# Designing a nanobody against a Thiohalophilus protein

The target is a polyketide cyclase/dehydrase/lipid transport protein from Thiohalophilus.

Target sequence: MVACLCPAALHAGEILHSQVRRDGDHFLIHLQMQIDVPTNAVYRQLTDYDQLHRLSEVIVSSRVIDTQGERQRVEVISEGCVLVFCRRVTQVQIATSLGQGYIRLIDDPQQSDFHSGRTLWHIAPAGHGTRVTLSADLQPRFWVPPLIGTAIFKHKLLNESTTLINNLEQRAPDVP

Starting nanobody, numbered sequentially along its chain: EVQLVESGGGLVQAGGSLRLSCVASGIDLDDFVNAWYRQPPGNERDWVATIFSSFSFYADSVKGRFTVSRDNAKNTLYLQMNSLEPEDTATYYCWDVLNRIWGQGTLVTVSS

Backbone model:
């Protein structure tokens, strides 16, 4: 069991870069993560849209509403709280797998709590695991406090990213 | 037909600068996300920089030295490369994510 105590061989995944910036009504998000899981298992879990709640503490439900070829219409309902103030957010997005590990999600403004939303995931092999990059431009329909809202959002993004990394790594043996 | 054409590569001494261009036809580059990648000789294609809306991101190896920008009127993506090092030697490619299109690449060689 002494050999099992060597910490250098077993590093958990980590957040490499995170940035949240407010530009008028838009929130620009860029996040890069290193995940100690094979790329195919990361990709399968992130595209299992009926089960995204298993990867998140804030997702209440997620499901595929409609499928047309490589396009899937996905409803995600999330709930986040700051102190005693909680907000439930509904997001309906058209998810398109673009190949080479890219996934594009476009918000449907008719069914989302966003005036507009464009999200890109890139999932690619890196080192012993997977590099995941998230870029998003979101325009909420709901009010977000100036200044403090951006800081709160970044803090929650970092917490959710840590949770995501841990869940992806923990659930990887169960992926078919 | 949708095409991306890179230009501006060449031979430059270490410490020098180059500006790469990627001209798009058949698509509008301001539609979402565009990126620069590079493939060093004998190696895989590595991410260099991304422009996303008005936001720019860089690989650690080029941060502070490279700047990505976009000119919507000219439908052109740029990569300004300063303080070039021999390790920057590679074929540079632009990438349009929405249409899943790579350009043909432009070779940059940085000599000691």
């Amino acid at each position: 069991m002494v050999a099992c105590l060597c910490p250098a061989a077993l590093h958990a995944g980590e957040i490499l870069h995170s940035q949240v910036r407010r530009d008028g009504d838009h929130f620009l998000i860029h996040l890069q993560m290193q995940i100690d899981v094979p790329t195919n298992a990361v990709y399968r879990q992130l595209t299992d849209y009926d089960q995204l709640h298993r990867l998140s503490e804030v997702i209440v439900s997620s499901r595929v509403i409609d499928t047309q070829g490589e396009r899937q219409r996905v409803e995600v309902i999330s709930e986040g709280c700051v102190l005693v103030f909680c907000r439930r957010v509904t997001q309906v997005q058209i998810a398109t797998s673009l190949g080479q590990g890219y996934i594009r999600l476009i918000d449907d403004p008719q069914q989302s709590d966003f005036h507009s939303g464009r999200t890109l995931w890139h999932i690619a092999p890196a080192g012993h695991g997977t590099r995941v990059t998230l870029s998003a431009d979101l325009q909420p329909r709901f009010w977000v406090p100036p200044l403090i809202g951006t800081a709160i959002f970044k803090h929650k993004l970092l917490n959710e990213s840590t949770t995501l990394i841990n869940n992806l790594e923990q659930r990887a043996p169960d992926v078919p | 037909e949708v095409q991306l054409v890179e230009s501006g590569g060449g031979l430059v001494q270490a410490g020098g600068s180059l500006r790469l261009s990627c001209v798009a036809s058949g698509i509008d580059l301001d539609d979402f996300v565009n990126a620069w990648y590079r493939q060093p000789p004998g190696n895989e294609r590595d991410w260099v920089a991304t422009i996303f809306s008005s936001f720019s991101f860089y690989a650690d190896s080029v941060k502070g030295r490279f700047t990505v920008s976009r000119d919507n009127a000219k439908n052109t993506l740029y990569l300004q490369m300063n303080s070039l090092e021999p390790e920057d030697t590679a074929t540079y490619y632009c990438w349009d994510v929405l249409n899943r299109i790579w350009g043909q690449g432009t070779l940059v060689t940085v000599s000691s």

All structures and binding outcomes here are computed predictions, not laboratory measurements.

## 1. Phe55Lys

What happens when Phe55Lys puts a charge into the binder's CDR2 loop? It is predicted to weaken binding greatly, so the starting design remains the parent sequence. Phe55 rests against target Leu28, whereas the variant cannot be placed reliably. Lysine is probably a poor partner for that hydrophobic side chain.

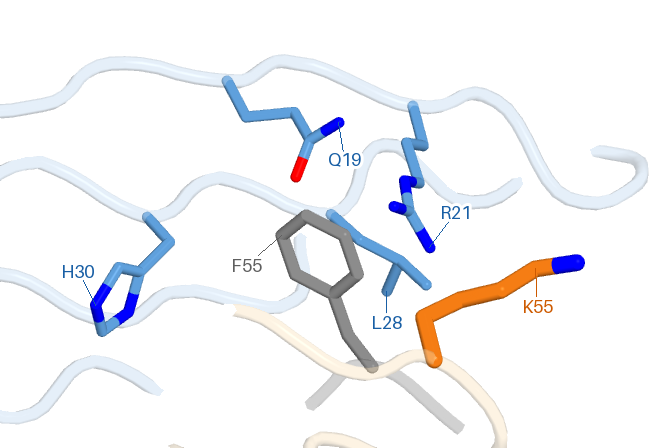
Phe55Lys near target Leu28 and His30, with the old side chain gray, the new one orange and target residues blue. Each close-up shows one of several predicted models, with close polar atoms joined by dashes; the discussion ignores those that don't recur across predictions.

## 2. Asp31Asn, Phe55Leu, Arg100Phe

What about one replacement in each CDR: Asp31Asn, Phe55Leu and Arg100Phe? The predicted effect is strongly negative, with no dependable binding geometry. Originally, Asp31 grazes target Arg118, Phe55 covers target Leu28, and Arg100 hydrogen-bonds to the backbone of target Leu98. Phenylalanine's side chain cannot make that bond, but we cannot apportion the blame.

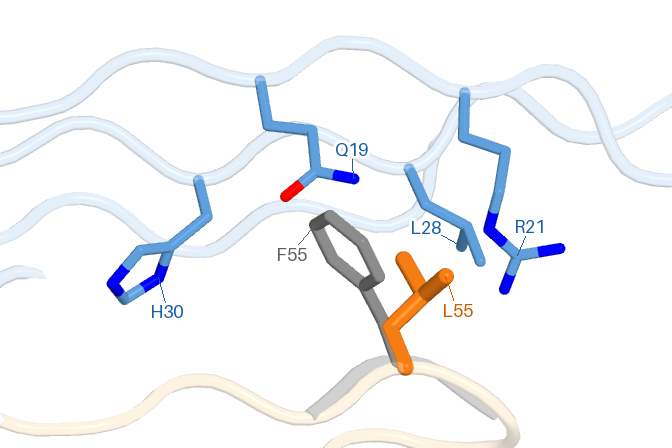
Phe55Leu, overlaid on the parent pose, near target Leu28 and His30.

## 3. Phe55Ile, Val97Tyr

Can we remove a ring with Phe55Ile and add one to CDR3 with Val97Tyr? The pair is predicted to be harmful. Ile55 still meets target Leu28, and Tyr97 keeps valine's partners, target Tyr102 and Leu120. Binder Phe32 loses target Thr119, but the contacts otherwise explain little.

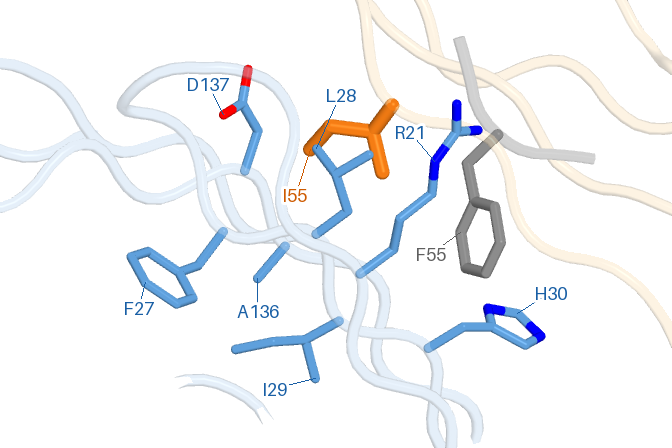
Phe55Ile near target Leu28, Ile29 and His30.

## 4. Phe52Ile, Leu98Pro

How do Phe52Ile in CDR2 and Leu98Pro in CDR3 fare? They are predicted to weaken binding. Phe52 spans target Ser135, Ala136 and Asp137, while isoleucine reaches only Ser135. Proline largely gives up leucine's contact with target Arg104. The binder shifts and finds new contacts, apparently without recovering the loss.

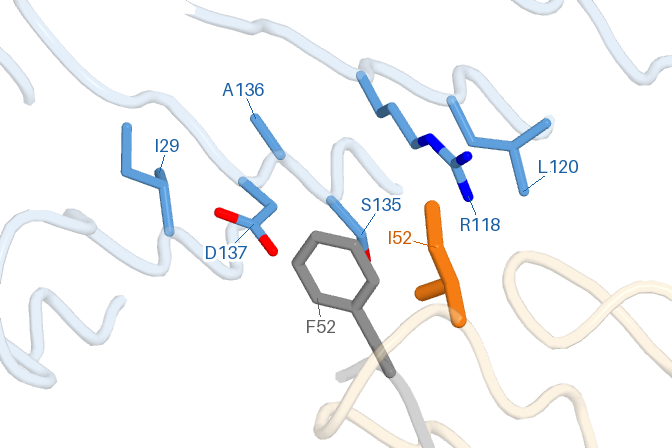
Phe52Ile beside target Ser135, Ala136 and Asp137.

## 5. Phe52Gln, Ser53Gln, Arg100Val

Would two CDR2 amides, Phe52Gln and Ser53Gln, work alongside Arg100Val? This variant is inferior by the score. Gln52 hydrogen-bonds to target Ser135 and the backbone of Ile29 and Ala136, and Gln53 to target Asp137. Val100 still touches target Leu98 but loses the backbone bond. The new bonds may not repay the cost of stripping water from polar groups.

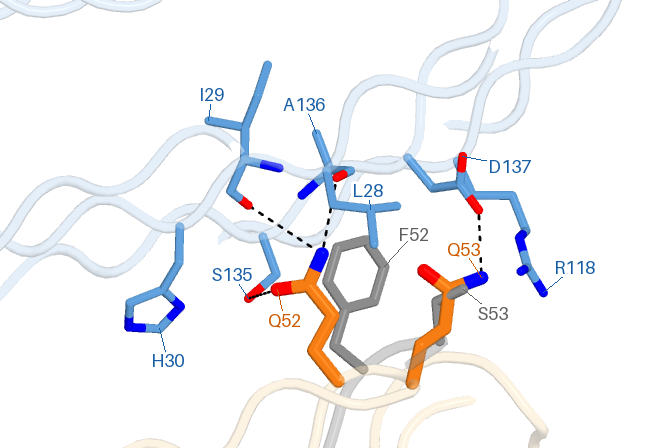
Phe52Gln and Ser53Gln near target Ile29, Ser135 and Asp137.

## 6. Ser53Asp, Phe57Leu, Leu98Ser

What follows from Ser53Asp and Phe57Leu in CDR2, plus Leu98Ser? The predicted effect is negative. Asp53 gains a salt bridge to target Arg118 but lies near target Asp137, which may repel it. Leu57 retains the contact with target His30, while the small Ser98 scarcely reaches target Arg104.

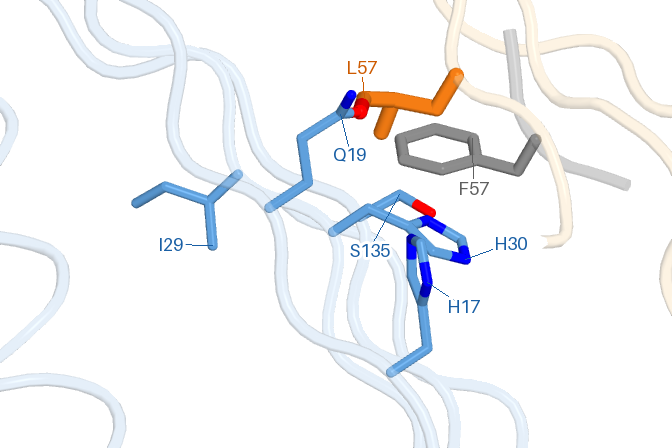
Phe57Leu beside target His30.

## 7. Phe57Arg

What does Phe57Arg do alone? It is predicted to weaken binding. Arginine lies against target His30 as phenylalanine does, though binder Phe52 loses target Asp137. An aromatic ring may suit this histidine better than a flexible, charged chain.

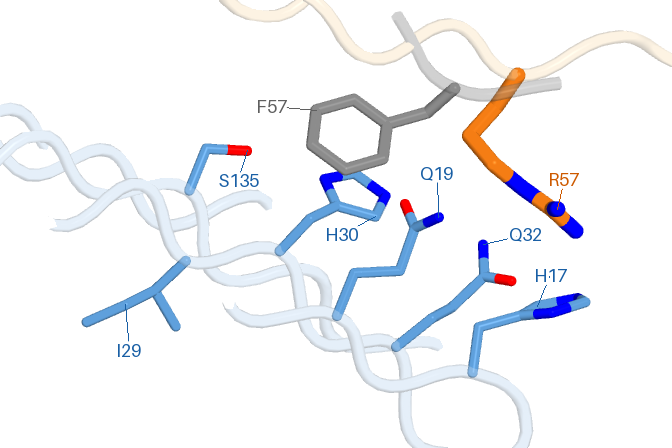
Phe57Arg near target His30 and Gln32.

## 8. Val33Trp, Val97Met

Is there room for Val33Trp in CDR1 and Val97Met in CDR3? Together they are predicted to be very harmful, and no convincing complex emerges. Both valines touch target Leu120, so enlarging them at once may crowd the interface.

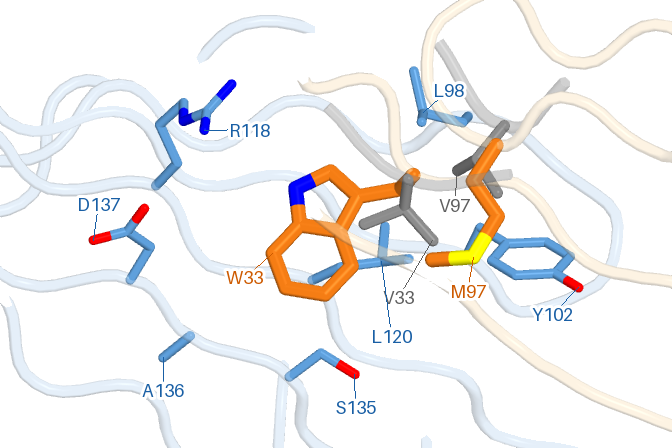
Val33Trp and Val97Met, overlaid on the parent pose, near target Tyr102 and Leu120.

## 9. Phe55Tyr, Phe57Arg, Arg100Thr

What if we combine Phe55Tyr, Phe57Arg and Arg100Thr? The result is far inferior by the score. The original residues meet target Leu28, His30 and Leu98, respectively, but the variant's placement is uncertain. Phe57Arg alone costs less, suggesting that one or both companions add to the damage.

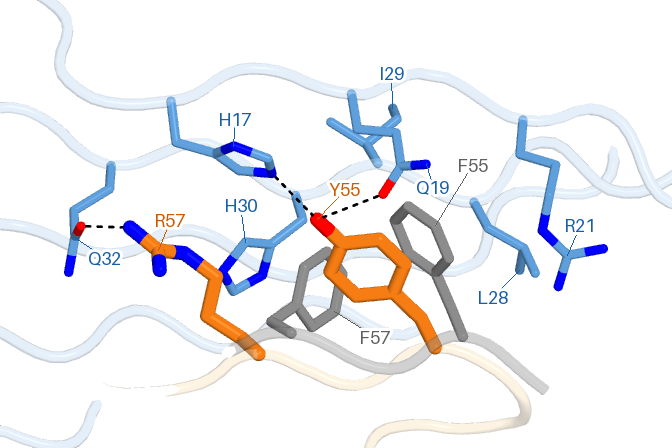
Phe55Tyr and Phe57Arg near target Leu28 and His30.

## 10. Phe32Ile, Phe57Met

Can nonaromatic side chains serve, with Phe32Ile in CDR1 and Phe57Met in CDR2? The predicted effect is negative. Phe32 covers target Arg118, Thr119 and Leu120, while isoleucine keeps only Arg118. Met57 adds target Thr133 to His30, but the binder shifts, and among the contacts lost is that between its Val97 and target Leu120.

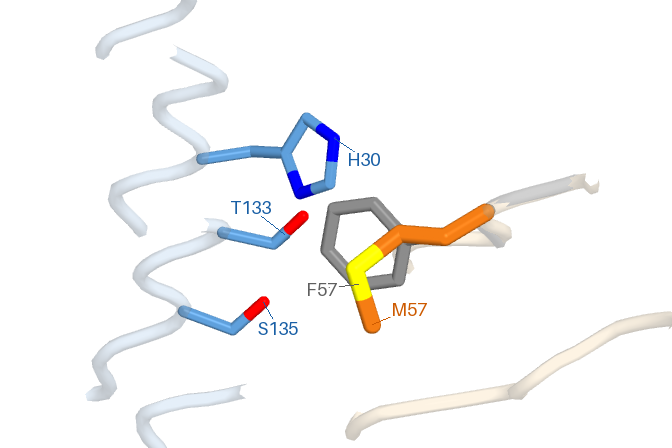
Phe57Met near target His30 and Thr133, with the parent overlaid on the new pose.

## 11. Ser53Asn, Arg100Phe

How does Ser53Asn pair with Arg100Phe? The combination is predicted to be harmful. Asn53 reaches target Leu28, and binder Asp30 gains a salt bridge to target Arg118. Phe100 settles on target Gln100 and Tyr102, abandoning arginine's packing and hydrogen bond at target Leu98, which may matter more than the gains.

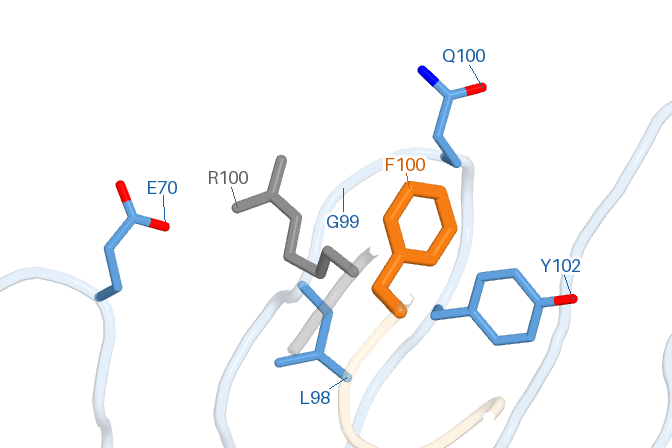
Arg100Phe near target Leu98, Gln100 and Tyr102.

## 12. Phe55Arg

Can arginine's flat guanidinium group stand in for a ring in Phe55Arg? This replacement is predicted to weaken binding sharply. As with lysine, no trustworthy arrangement appears, again suggesting that the site at target Leu28 disfavors a positive charge.

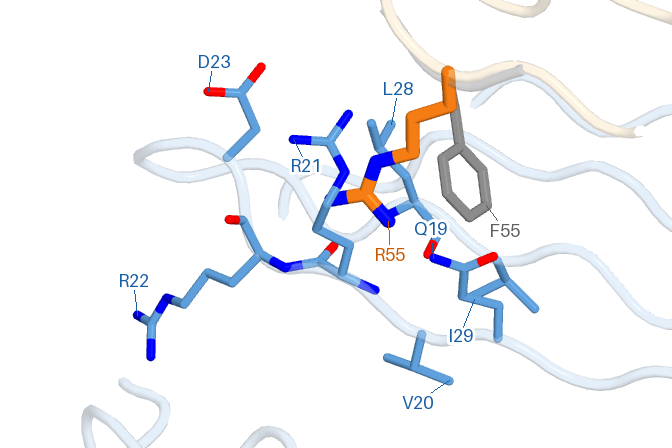
Phe55Arg, overlaid on the parent pose, near target Arg21 and Leu28.

## 13. Val33Pro

What does constraining CDR1 with Val33Pro do? It is predicted to strengthen binding, and this variant becomes the parent sequence. Pro33 keeps target Leu120 and adds target Leu98. The binder shifts: its Phe32 leaves target Arg118 and Thr119 for Arg104, while framework Trp47 hydrogen-bonds to target Tyr102 and touches His122. The benefit may come from this reseating as much as from proline's own contacts.

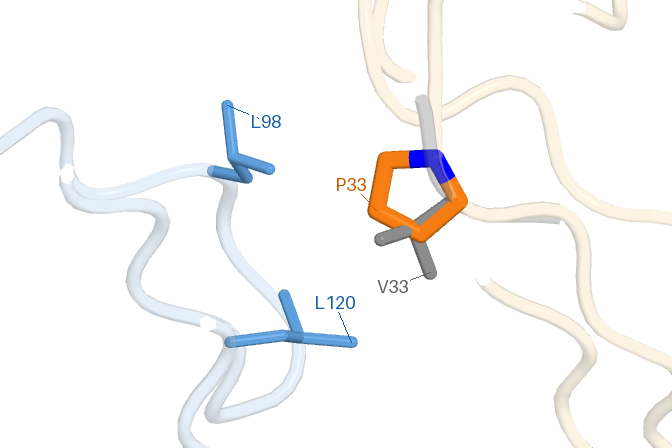
Val33Pro beside target Leu98 and Leu120, with the earlier binder overlaid on the new pose.

## 14. Asp31Tyr, Phe32Tyr, Phe57Gln

How does this parent sequence take Asp31Tyr, Phe32Tyr and Phe57Gln? The predicted effect is strongly negative, leaving no reliable complex to inspect. Beforehand, Asp31 only brushes the target, Phe32 meets target Arg104, and Phe57 spans target His30, His122 and Thr133. Losing that last ring is a plausible cause, though it is not tested separately.

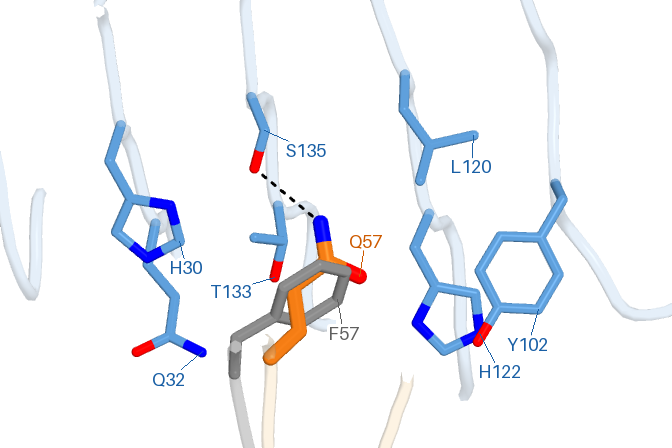
Phe57Gln near target His30, His122 and Thr133.

## 15. Phe32Trp, Tyr58Phe

What about exchanging one aromatic for another, with Phe32Trp and Tyr58Phe? The pair is predicted to be harmless but no real help, so the parent sequence stays. Trp32 keeps target Arg104 and adds Ile106 and Arg118, while CDR2 position 58 loses its faint touch on target Gln32. Gains and losses across the interface may cancel.

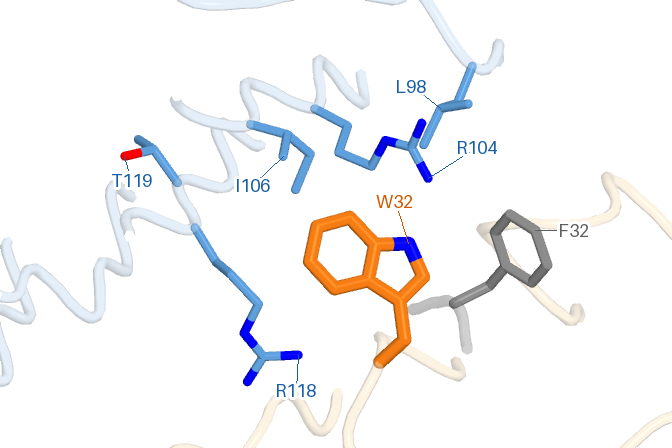
Phe32Trp near target Arg104, Ile106 and Arg118.

## 16. Phe57Tyr, Arg100Lys

Do the conservative replacements Phe57Tyr and Arg100Lys matter? They are predicted to strengthen binding greatly, and both enter the parent sequence. Tyr57 preserves the ring's contacts with target His30, His122 and Thr133 and adds a hydrogen bond to His122. Lys100 keeps arginine's salt bridge to target Glu70 and contact with target Leu98, but loses a bond to the backbone of target Ser97. Binder Asp31 gains a backbone hydrogen bond with target Arg104. Tyrosine's hydroxyl is an appealing explanation, although neither replacement is tested alone.

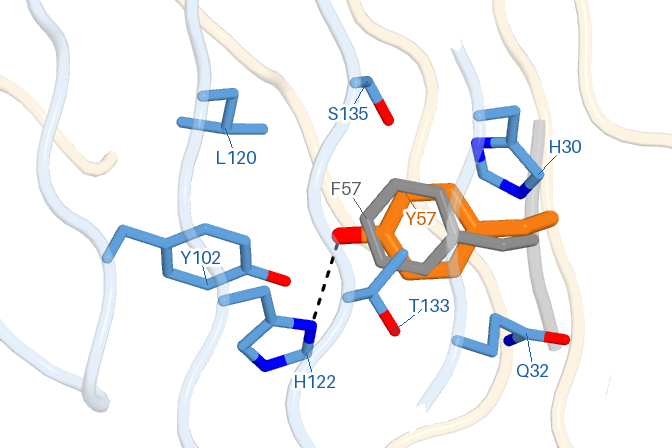
Phe57Tyr near target His30, His122 and Thr133.

## 17. Pro33Ala, Ser56Thr, Val97Ile

What happens with Pro33Ala, Ser56Thr and Val97Ile, one in each CDR? The set is predicted to be helpful, and all three are kept. Ala33 gives up most of proline's packing, and Thr56 just brushes target His30. Ile97 holds target Leu98 and adds Tyr102. Binder Phe32, Phe52 and Leu98 gain target Leu120, Ser135 and Arg104, respectively, though Asp31 loses its bond to that arginine. Shrinking one side chain while enlarging another may improve the fit.

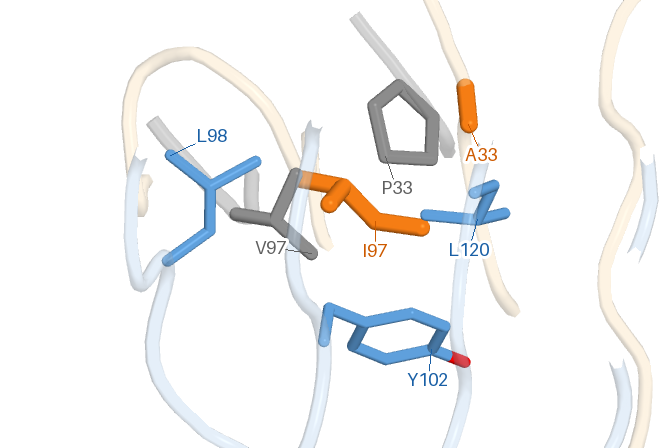
Val97Ile and Pro33Ala near target Leu98, Tyr102 and Leu120.

## What this target wants from a binder

The best design overall carries Val33Ala, Ser56Thr, Phe57Tyr, Val97Ile and Arg100Lys. It is far superior to the start by the score, and its interface is predicted with confidence.

Its sequence: EVQLVESGGGLVQAGGSLRLSCVASGIDLDDFANAWYRQPPGNERDWVATIFSSFTYYADSVKGRFTVSRDNAKNTLYLQMNSLEPEDTATYYCWDILNKIWGQGTLVTVSS

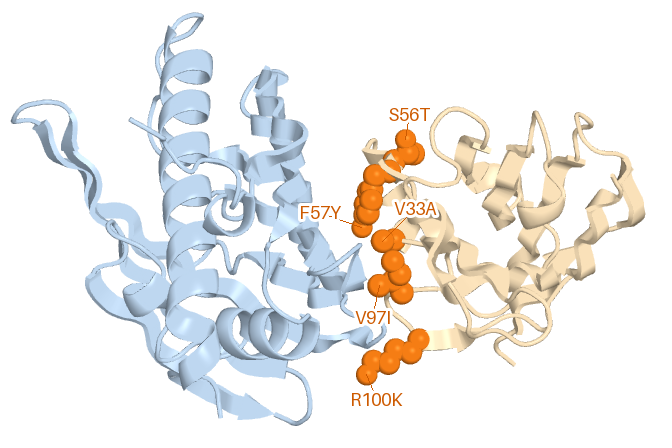
The final complex, with the target pale blue, the binder pale orange and side chains that differ from the start as orange spheres.

The predictions favor CDR2 aromatics lying across the target's strands: Phe52 on target Arg118 through Leu120 and Ser135, Phe55 around target Leu28, and Tyr57 against target His30 and Thr133, hydrogen-bonded to His122. They also favor hydrophobic cover for target Leu98, Tyr102, Arg104 and Leu120, supplied by binder Phe32, Ile97 and Leu98, with a compact residue at binder position 33.

A positive side chain at binder position 100 pairs with target Glu70. Binder Trp47 and Thr50 hydrogen-bond to target Tyr102, Asp60 pairs with target Arg131, and binder Tyr37, Trp95 and Trp102 gather around target Gln100.

The predictions argue most directly against a positive charge at binder position 55 or 57. Every variant that removes a ring from 32, 52, 55 or 57, drops the charge at 100, or enlarges 33 and 97 together also fares worse, although most of that evidence comes from combined replacements. Added polar contacts look most promising when the aromatic packing is preserved.